Editing a minibinder against 5-formyltetrahydrofolate cyclo-ligase

The target is 5-formyltetrahydrofolate cyclo-ligase from Anaerovibrio, an enzyme of folate metabolism. Its binding site combines a helix rich in arginine with loops that offer tyrosine and methionine side chains, acidic groups and exposed backbone.

The target sequence, which may be one domain of the protein, is: MEICDKKLLRREGMARRRGLTAGQRQEKSAAIAERLIHAELFRQAESVFCYISMENEVHTEAVLEAALAAGKAVSIPYVLDKAKGLMCAAQLQDMADLVAGEYNIPTLPPEKVVPVEPAAIDLVIVPGSAFDRAGHRIGMGGGYYDRFLGQAARAVRAAVAYECQLFDNIAADEHDQPMDYIFTEKTVYEI

The starting binder has 64 residues: QFTEEEQKVFEALAKALSESESKEEKEEIFKEYMKKYPNLSKEAQGQMIEIFVEFFDDAHLFPR

Here is the predicted structure of the unmutated complex.
Amino acid sequence: MEICDKKLLRREGMARRRGLTAGQRQEKSAAIAERLIHAELFRQAESVFCYISMENEVHTEAVLEAALAAGKAVSIPYVLDKAKGLMCAAQLQDMADLVAGEYNIPTLPPEKVVPVEPAAIDLVIVPGSAFDRAGHRIGMGGGYYDRFLGQAARAVRAAVAYECQLFDNIAADEHDQPMDYIFTEKTVYEI
Amino acid sequence: QFTEEEQKVFEALAKALSESESKEEKEEIFKEYMKKYPNLSKEAQGQMIEIFVEFFDDAHLFPR
Repeated sequence: MEICDKKLLRREGMARRRGLTAGQRQEKSAAIAERLIHAELFRQAESVFCYISMENEVHTEAVLEAALAAGKAVSIPYVLDKAKGLMCAAQLQDMADLVAGEYNIPTLPPEKVVPVEPAAIDLVIVPGSAFDRAGHRIGMGGGYYDRFLGQAARAVRAAVAYECQLFDNIAADEHDQPMDYIFTEKTVYEI
Repeated sequence: QFTEEEQKVFEALAKALSESESKEEKEEIFKEYMKKYPNLSKEAQGQMIEIFVEFFDDAHLFPR
């Protein structure tokens, strides 16, 4: 078993995702959202943390809308300190509250940020650049989710990924936070 | 598929980032490009972000 450089895996996972067309990303994201929304872990969750997707990521609008429509407590990432890779969970009550933030990425205006205690979160929807079937994850290098998942200690960790982002045997760091599930357009991997 | 204009923007961004000397300069260049081209497609905006991330060993700018 070769141990791959995390930087190389990140680049390769992002390149594979970039190789999908916009239509393919839309179709695959819809399939992922359908699997997730109808999963028991989603139906049972009363508090859901979920990122606001960029176009190249697995799209999360449908998941966020379904969680809000079901009356769940929904929270999204809000950056507290870029240098330290720190974020909080900020309550989201309505998709219409989102504004363009840094780099035109949707976020909440600072005056509307209402923190949610990570320990109260039942389900975290986790993005990434690369994953393996043992639940290992490569993010974008900032450590945001590794730190946040440690605080959301009781939450189910449901990764969303395109199938092409799966690799064999990603080398794990002792501080890495493994996923419980990986939802792809093909299937659900239960770890 | 990206238009010729989008391709030129990507090439200019990559060149500007490759010529810059610090992370702070790279971030300012990226912000300038995002403001200068507000009408890019969502796909093109995503591509600009991925170009930017490739110039960092540890991309702390996005909570991912």

The binder's second helix rests against target Tyr103, its third helix lies along target Met14, Arg18 and Asn56, and its tail reaches among the loops around target Met140. Nothing here is measured in a lab: both structures and outcomes are computed. Each design is made from, and compared with, the best one so far, called the parent.

Consider M34T, E43S and R64L together. Do they raise, lower or preserve binding? They are predicted to preserve it, so the parent stays. Binder Thr34 loses methionine's contact with target Tyr103, and Leu64 gives up arginine's salt bridge to target Glu57 while still touching Met140. Meanwhile, binder Ser43 removes a negative charge beside target Glu55. That relief may offset the losses, though the effects cannot be separated.

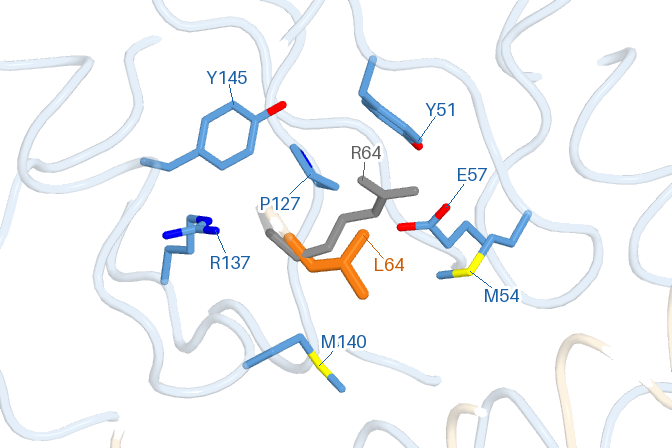
R64L near target Met54, Glu57 and Met140, with the old side chain gray, the new one orange and target residues blue. Only one of the repeated predictions is pictured each time, with dashes for its possible hydrogen bonds; only those that persist from model to model count as bonds in the text.

Is M34F with H60K an upgrade? Yes, a predicted upgrade, and both edits are kept. Binder Phe34 meets target Tyr103 as methionine did, now with an aromatic ring. In the tail, Lys60 retains histidine's contacts and extends along target Ala83, Lys84 and Gly85. Binder Gln45 also gains a hydrogen bond to target Asn104, although backbone bonds from binder Gly46 and Ala59 disappear. Either edit could be responsible.

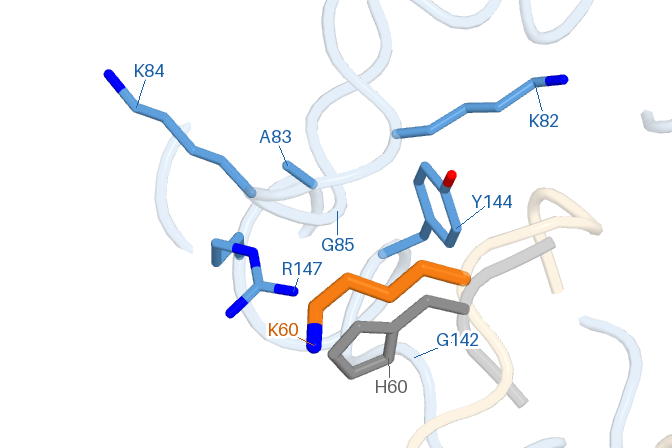
H60K beside target Lys82 to Gly85, Gly142 and Tyr144.

Is this binder improved by F10L and A59S? It appears so in the prediction, and this design becomes the parent. Binder Ala59 only grazes the target loop from Met140 to Gly142, whereas Ser59 forms a hydrogen bond with Gly142, backbone to backbone. Binder Asp57 also gains a salt bridge to target Arg10. Position 10, in the binder's first helix, has no lasting contact either way, so a better seated tail is a plausible but unproven explanation.

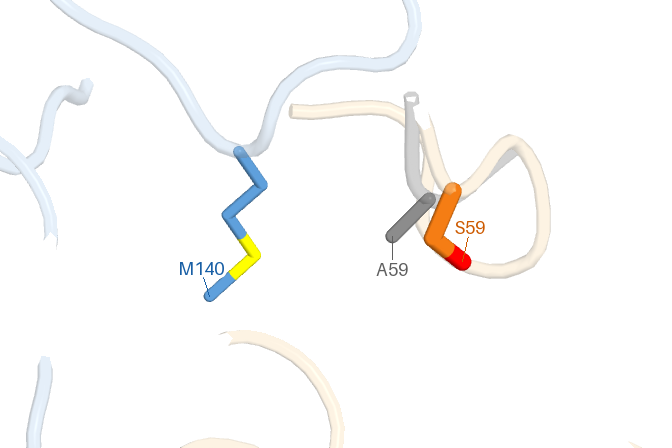
A59S next to target Met140.

Could D57G weaken the interaction? Unlikely; predicted binding stays similar, and the parent is retained. Glycine gives up the aspartate's packing against target Lys7 and its salt bridge to Arg10, while binder Asp58 settles against target Gly141. The salt bridge therefore seems dispensable.

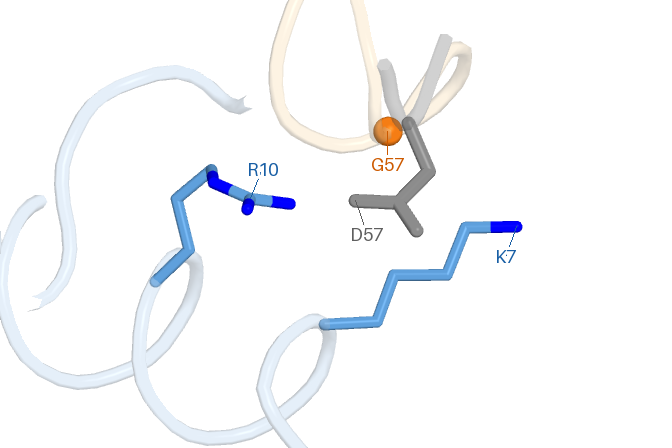
D57G with target Lys7 and Arg10.

Would K31R disrupt binding? No, modelled binding looks undisturbed, and the edit is left behind. Lys31, in the binder's second helix, leans on target Tyr103, while arginine keeps the charge but hardly reaches the ring. That particular contact probably contributes little.

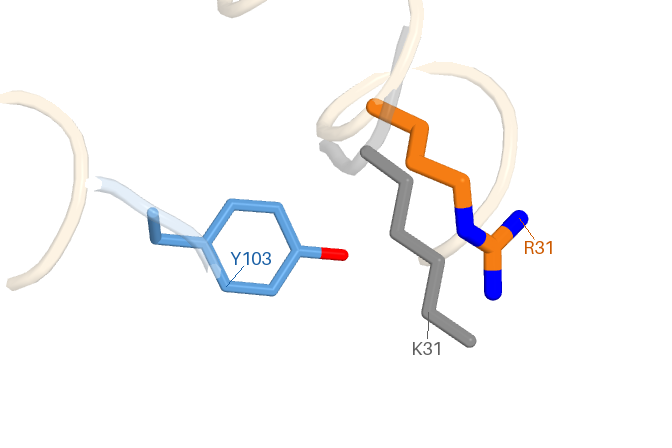
K31R beside target Tyr103.

Consider F62S. Does it raise, lower or preserve binding? It lowers predicted binding and is dropped. Phe62, in the binder's tail, lies against target Tyr103, whereas the small, polar serine touches Ile105 instead. Binder Arg64 also loses contact with target Pro127. New contacts appear elsewhere, but they apparently cannot replace a large aromatic side chain on this hydrophobic patch.

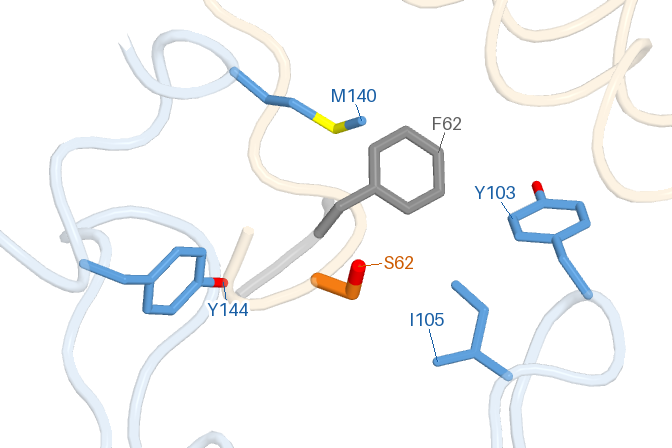
F62S among target Tyr103, Ile105, Met140 and Tyr144.

Is Q47T an upgrade? Yes, it is computed to be one, and it carries forward. Like glutamine, threonine at this position in the third helix touches target Arg18, but it adds a hydrogen bond to target Asn56. Binder Glu43 also comes to rest against target Arg25. A short side chain bearing a hydroxyl seems to suit this polar spot.

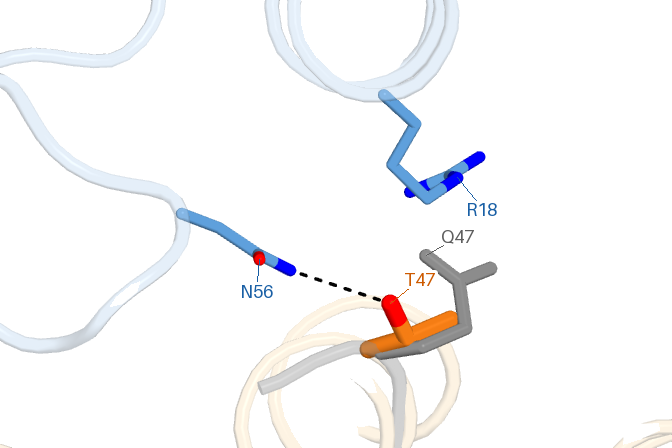
Q47T with target Arg18 and Asn56.

Is the binder improved by G46S and K60P? It appears not; predicted binding hardly changes, and the parent stands. Binder Gly46 only brushes target Asn56, while serine fits against Glu55 and Asn56 and hydrogen bonds to the latter's backbone. Binder Pro60 keeps the backbone bond to target Tyr144 but loses lysine's reach along Ala83 to Gly85. A gain and a loss may be cancelling.

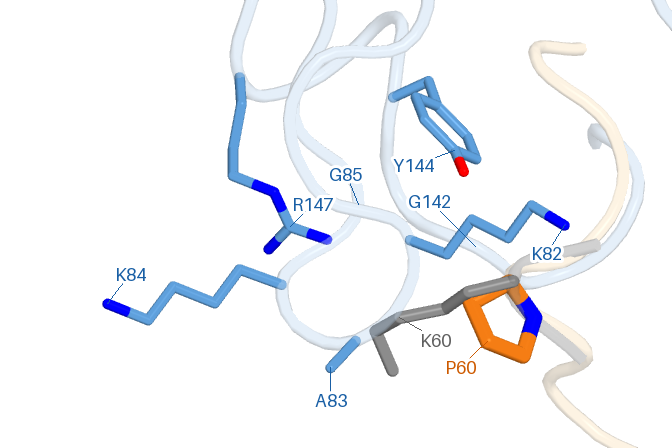
K60P near target Lys82 to Gly85 and Tyr144.

Could G46S, E50D and D57G together weaken the interaction? Unlikely; they are expected to strengthen it, and all three enter the parent. Binder Ser46 again bonds to the backbone of target Asn56. One helical turn along, the shorter Asp50 keeps glutamate's salt bridge to target Arg17 and hydrogen bond to Asn56, but lets go of Arg18. Binder Gly57 retains only a backbone bond to target Arg10. Since D57G alone is neutral on an earlier parent, a closer fit at positions 46 and 50 is a reasonable inference, though neither edit is tested alone.

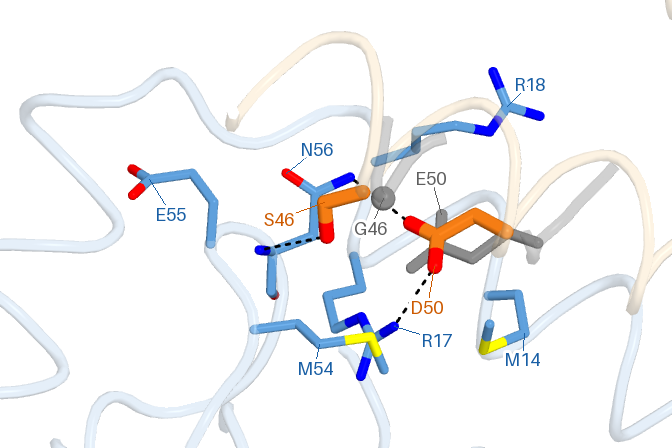
E50D and G46S with target Met14, Arg17, Arg18, Glu55 and Asn56.

Would Y37H disrupt binding? No, it looks undisturbed in the model, and the parent remains. Neither tyrosine nor histidine in this binder loop holds a contact with the target, which fits the lack of effect.

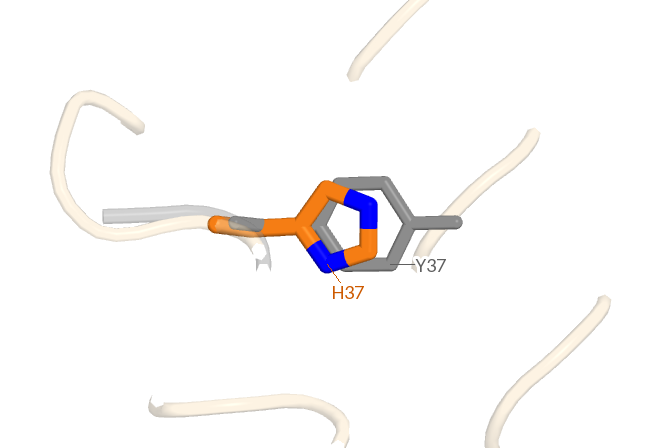
Y37H, with no target residue near enough to draw.

Consider Q7K with F56H. Does binding rise, fall or hold? It is predicted to hold, and neither edit is kept. Binder position 7 makes no stable contact, and position 56, at the end of the third helix, only skims target Lys7 with either ring. Binder Lys23 moves near that like charge, and binder Ser59 loses a backbone bond to target Met140, without evident cost.

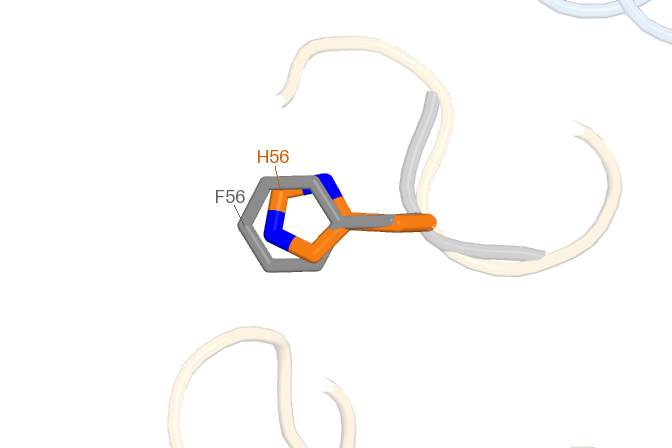
F56H, with no target residue close enough to show.

Are F2L, A12S and F56H an upgrade? No, more of a sidegrade by prediction, so the parent is unchanged. Binder positions 2 and 12 have no steady hold on the target before or after, and His56 stays at the fringe. The bond from binder Ser59 to target Met140 again disappears, while binder Phe62 picks up target Ile105.

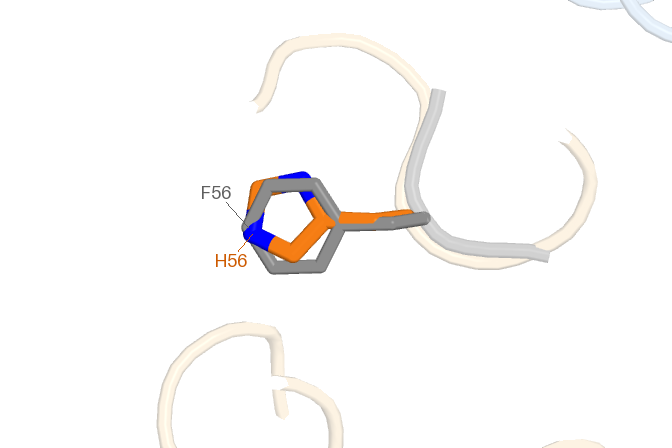
F56H in this design, again without target residues in range.

Is the binder improved by K42N and R64L? It appears not; predicted binding worsens greatly, and the pair is discarded. Binder position 42 scarcely meets target Glu55 with either residue. Binder Arg64, however, nestles against target Tyr51, Pro127 and Met140, pairs with Glu57 and hydrogen bonds to the Ile52 backbone. Leucine keeps only Met140, and binder Ser59, Leu61 and Phe62 lose contacts too. This points toward R64L, yet that edit is tolerated in the starting binder alongside M34T and E43S, so its cost seems to depend on the surrounding sequence.

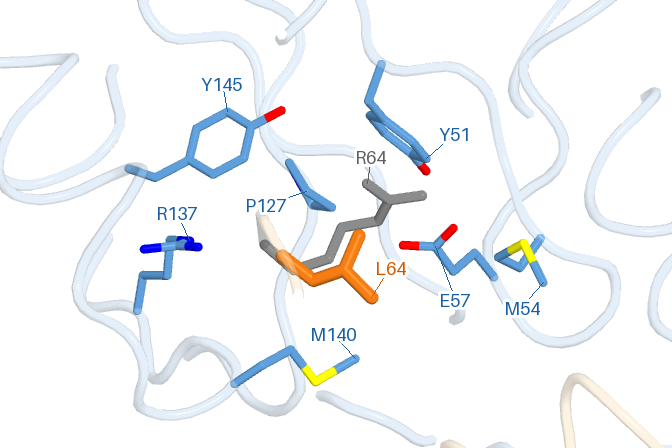
R64L among target Tyr51, Glu57, Pro127 and Met140.

Could F56H alone weaken the interaction? Unlikely; computed binding stays similar, and the parent keeps phenylalanine. Both rings make only glancing contact with target Lys7. As before, the tail trades a backbone bond to target Met140 for contact with Ile105.

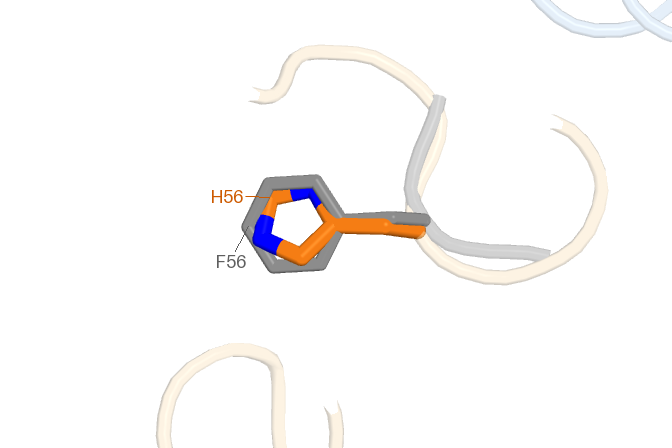
F56H as a single edit, with no target residue nearby to draw.

Would F30M, D50E and D58R disrupt binding? Yes, predicted binding weakens, and the edits are set aside. Binder Met30 still touches target Tyr103, Arg58 still touches target Gly141, and Glu50 even regains the salt bridge to target Arg18, so the contacts do not readily explain the decline. The lost aromatic ring, the longer acid or a charge reversal near a basic target surface could each contribute.

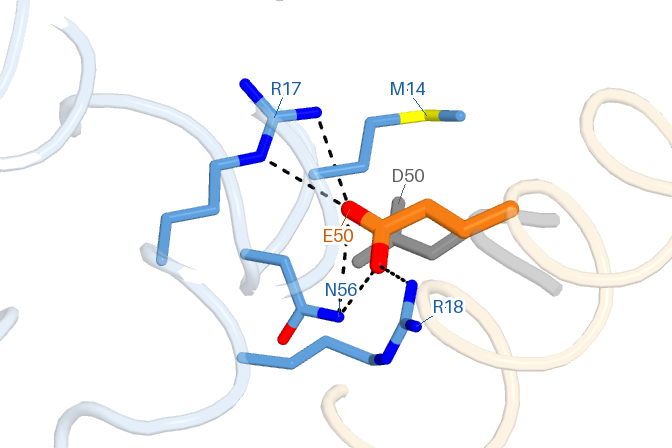
D50E with target Met14, Arg17, Arg18 and Asn56.

The best design overall carries F10L, M34F, G46S, Q47T, E50D, D57G, A59S and H60K. It is predicted to bind far better than the starting binder, and its interface is modelled with confidence.

Its sequence is: QFTEEEQKVLEALAKALSESESKEEKEEIFKEYFKKYPNLSKEAQSTMIDIFVEFFGDSKLFPR

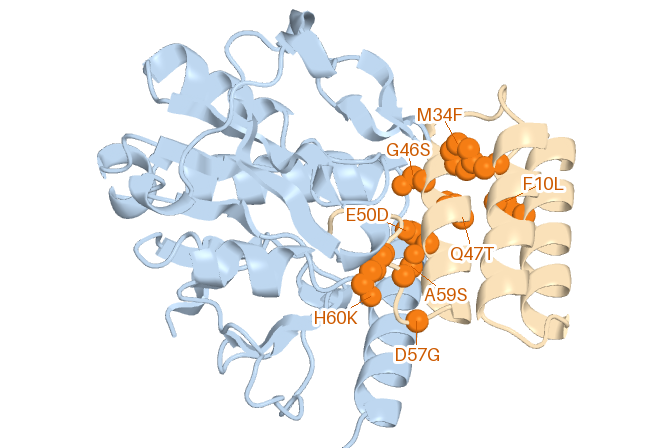
The whole final complex, with the target pale blue, the binder pale orange and side chains that differ from the start as orange spheres.

What does this target want from a binder? Along the third helix, the predictions favor short polar side chains: Ser46, Thr47 and Asp50 all hydrogen bond to target Asn56, although only Thr47 shows its benefit alone. The binder's acidic Glu43, Asp50 and Glu54 pair with target Arg25, Arg17 and Arg18 respectively, while its hydrophobic Ile49 and Val53 cover target methionines. Around target Tyr103, the favored binder has a largely aromatic cluster of Phe30, Phe34, Leu61 and Phe62.

In the tail, the predictions favor Ser59 with its backbone bonded to target Met140 and Gly142, a long Lys60 lying along target Lys82 to Gly85, and Arg64 paired with target Glu57. They argue against a small polar residue at binder position 62, against K42N with R64L, and against combining F30M, D50E and D58R. The edits tried at peripheral binder positions such as 31, 37 and 56 leave predicted binding much as it is.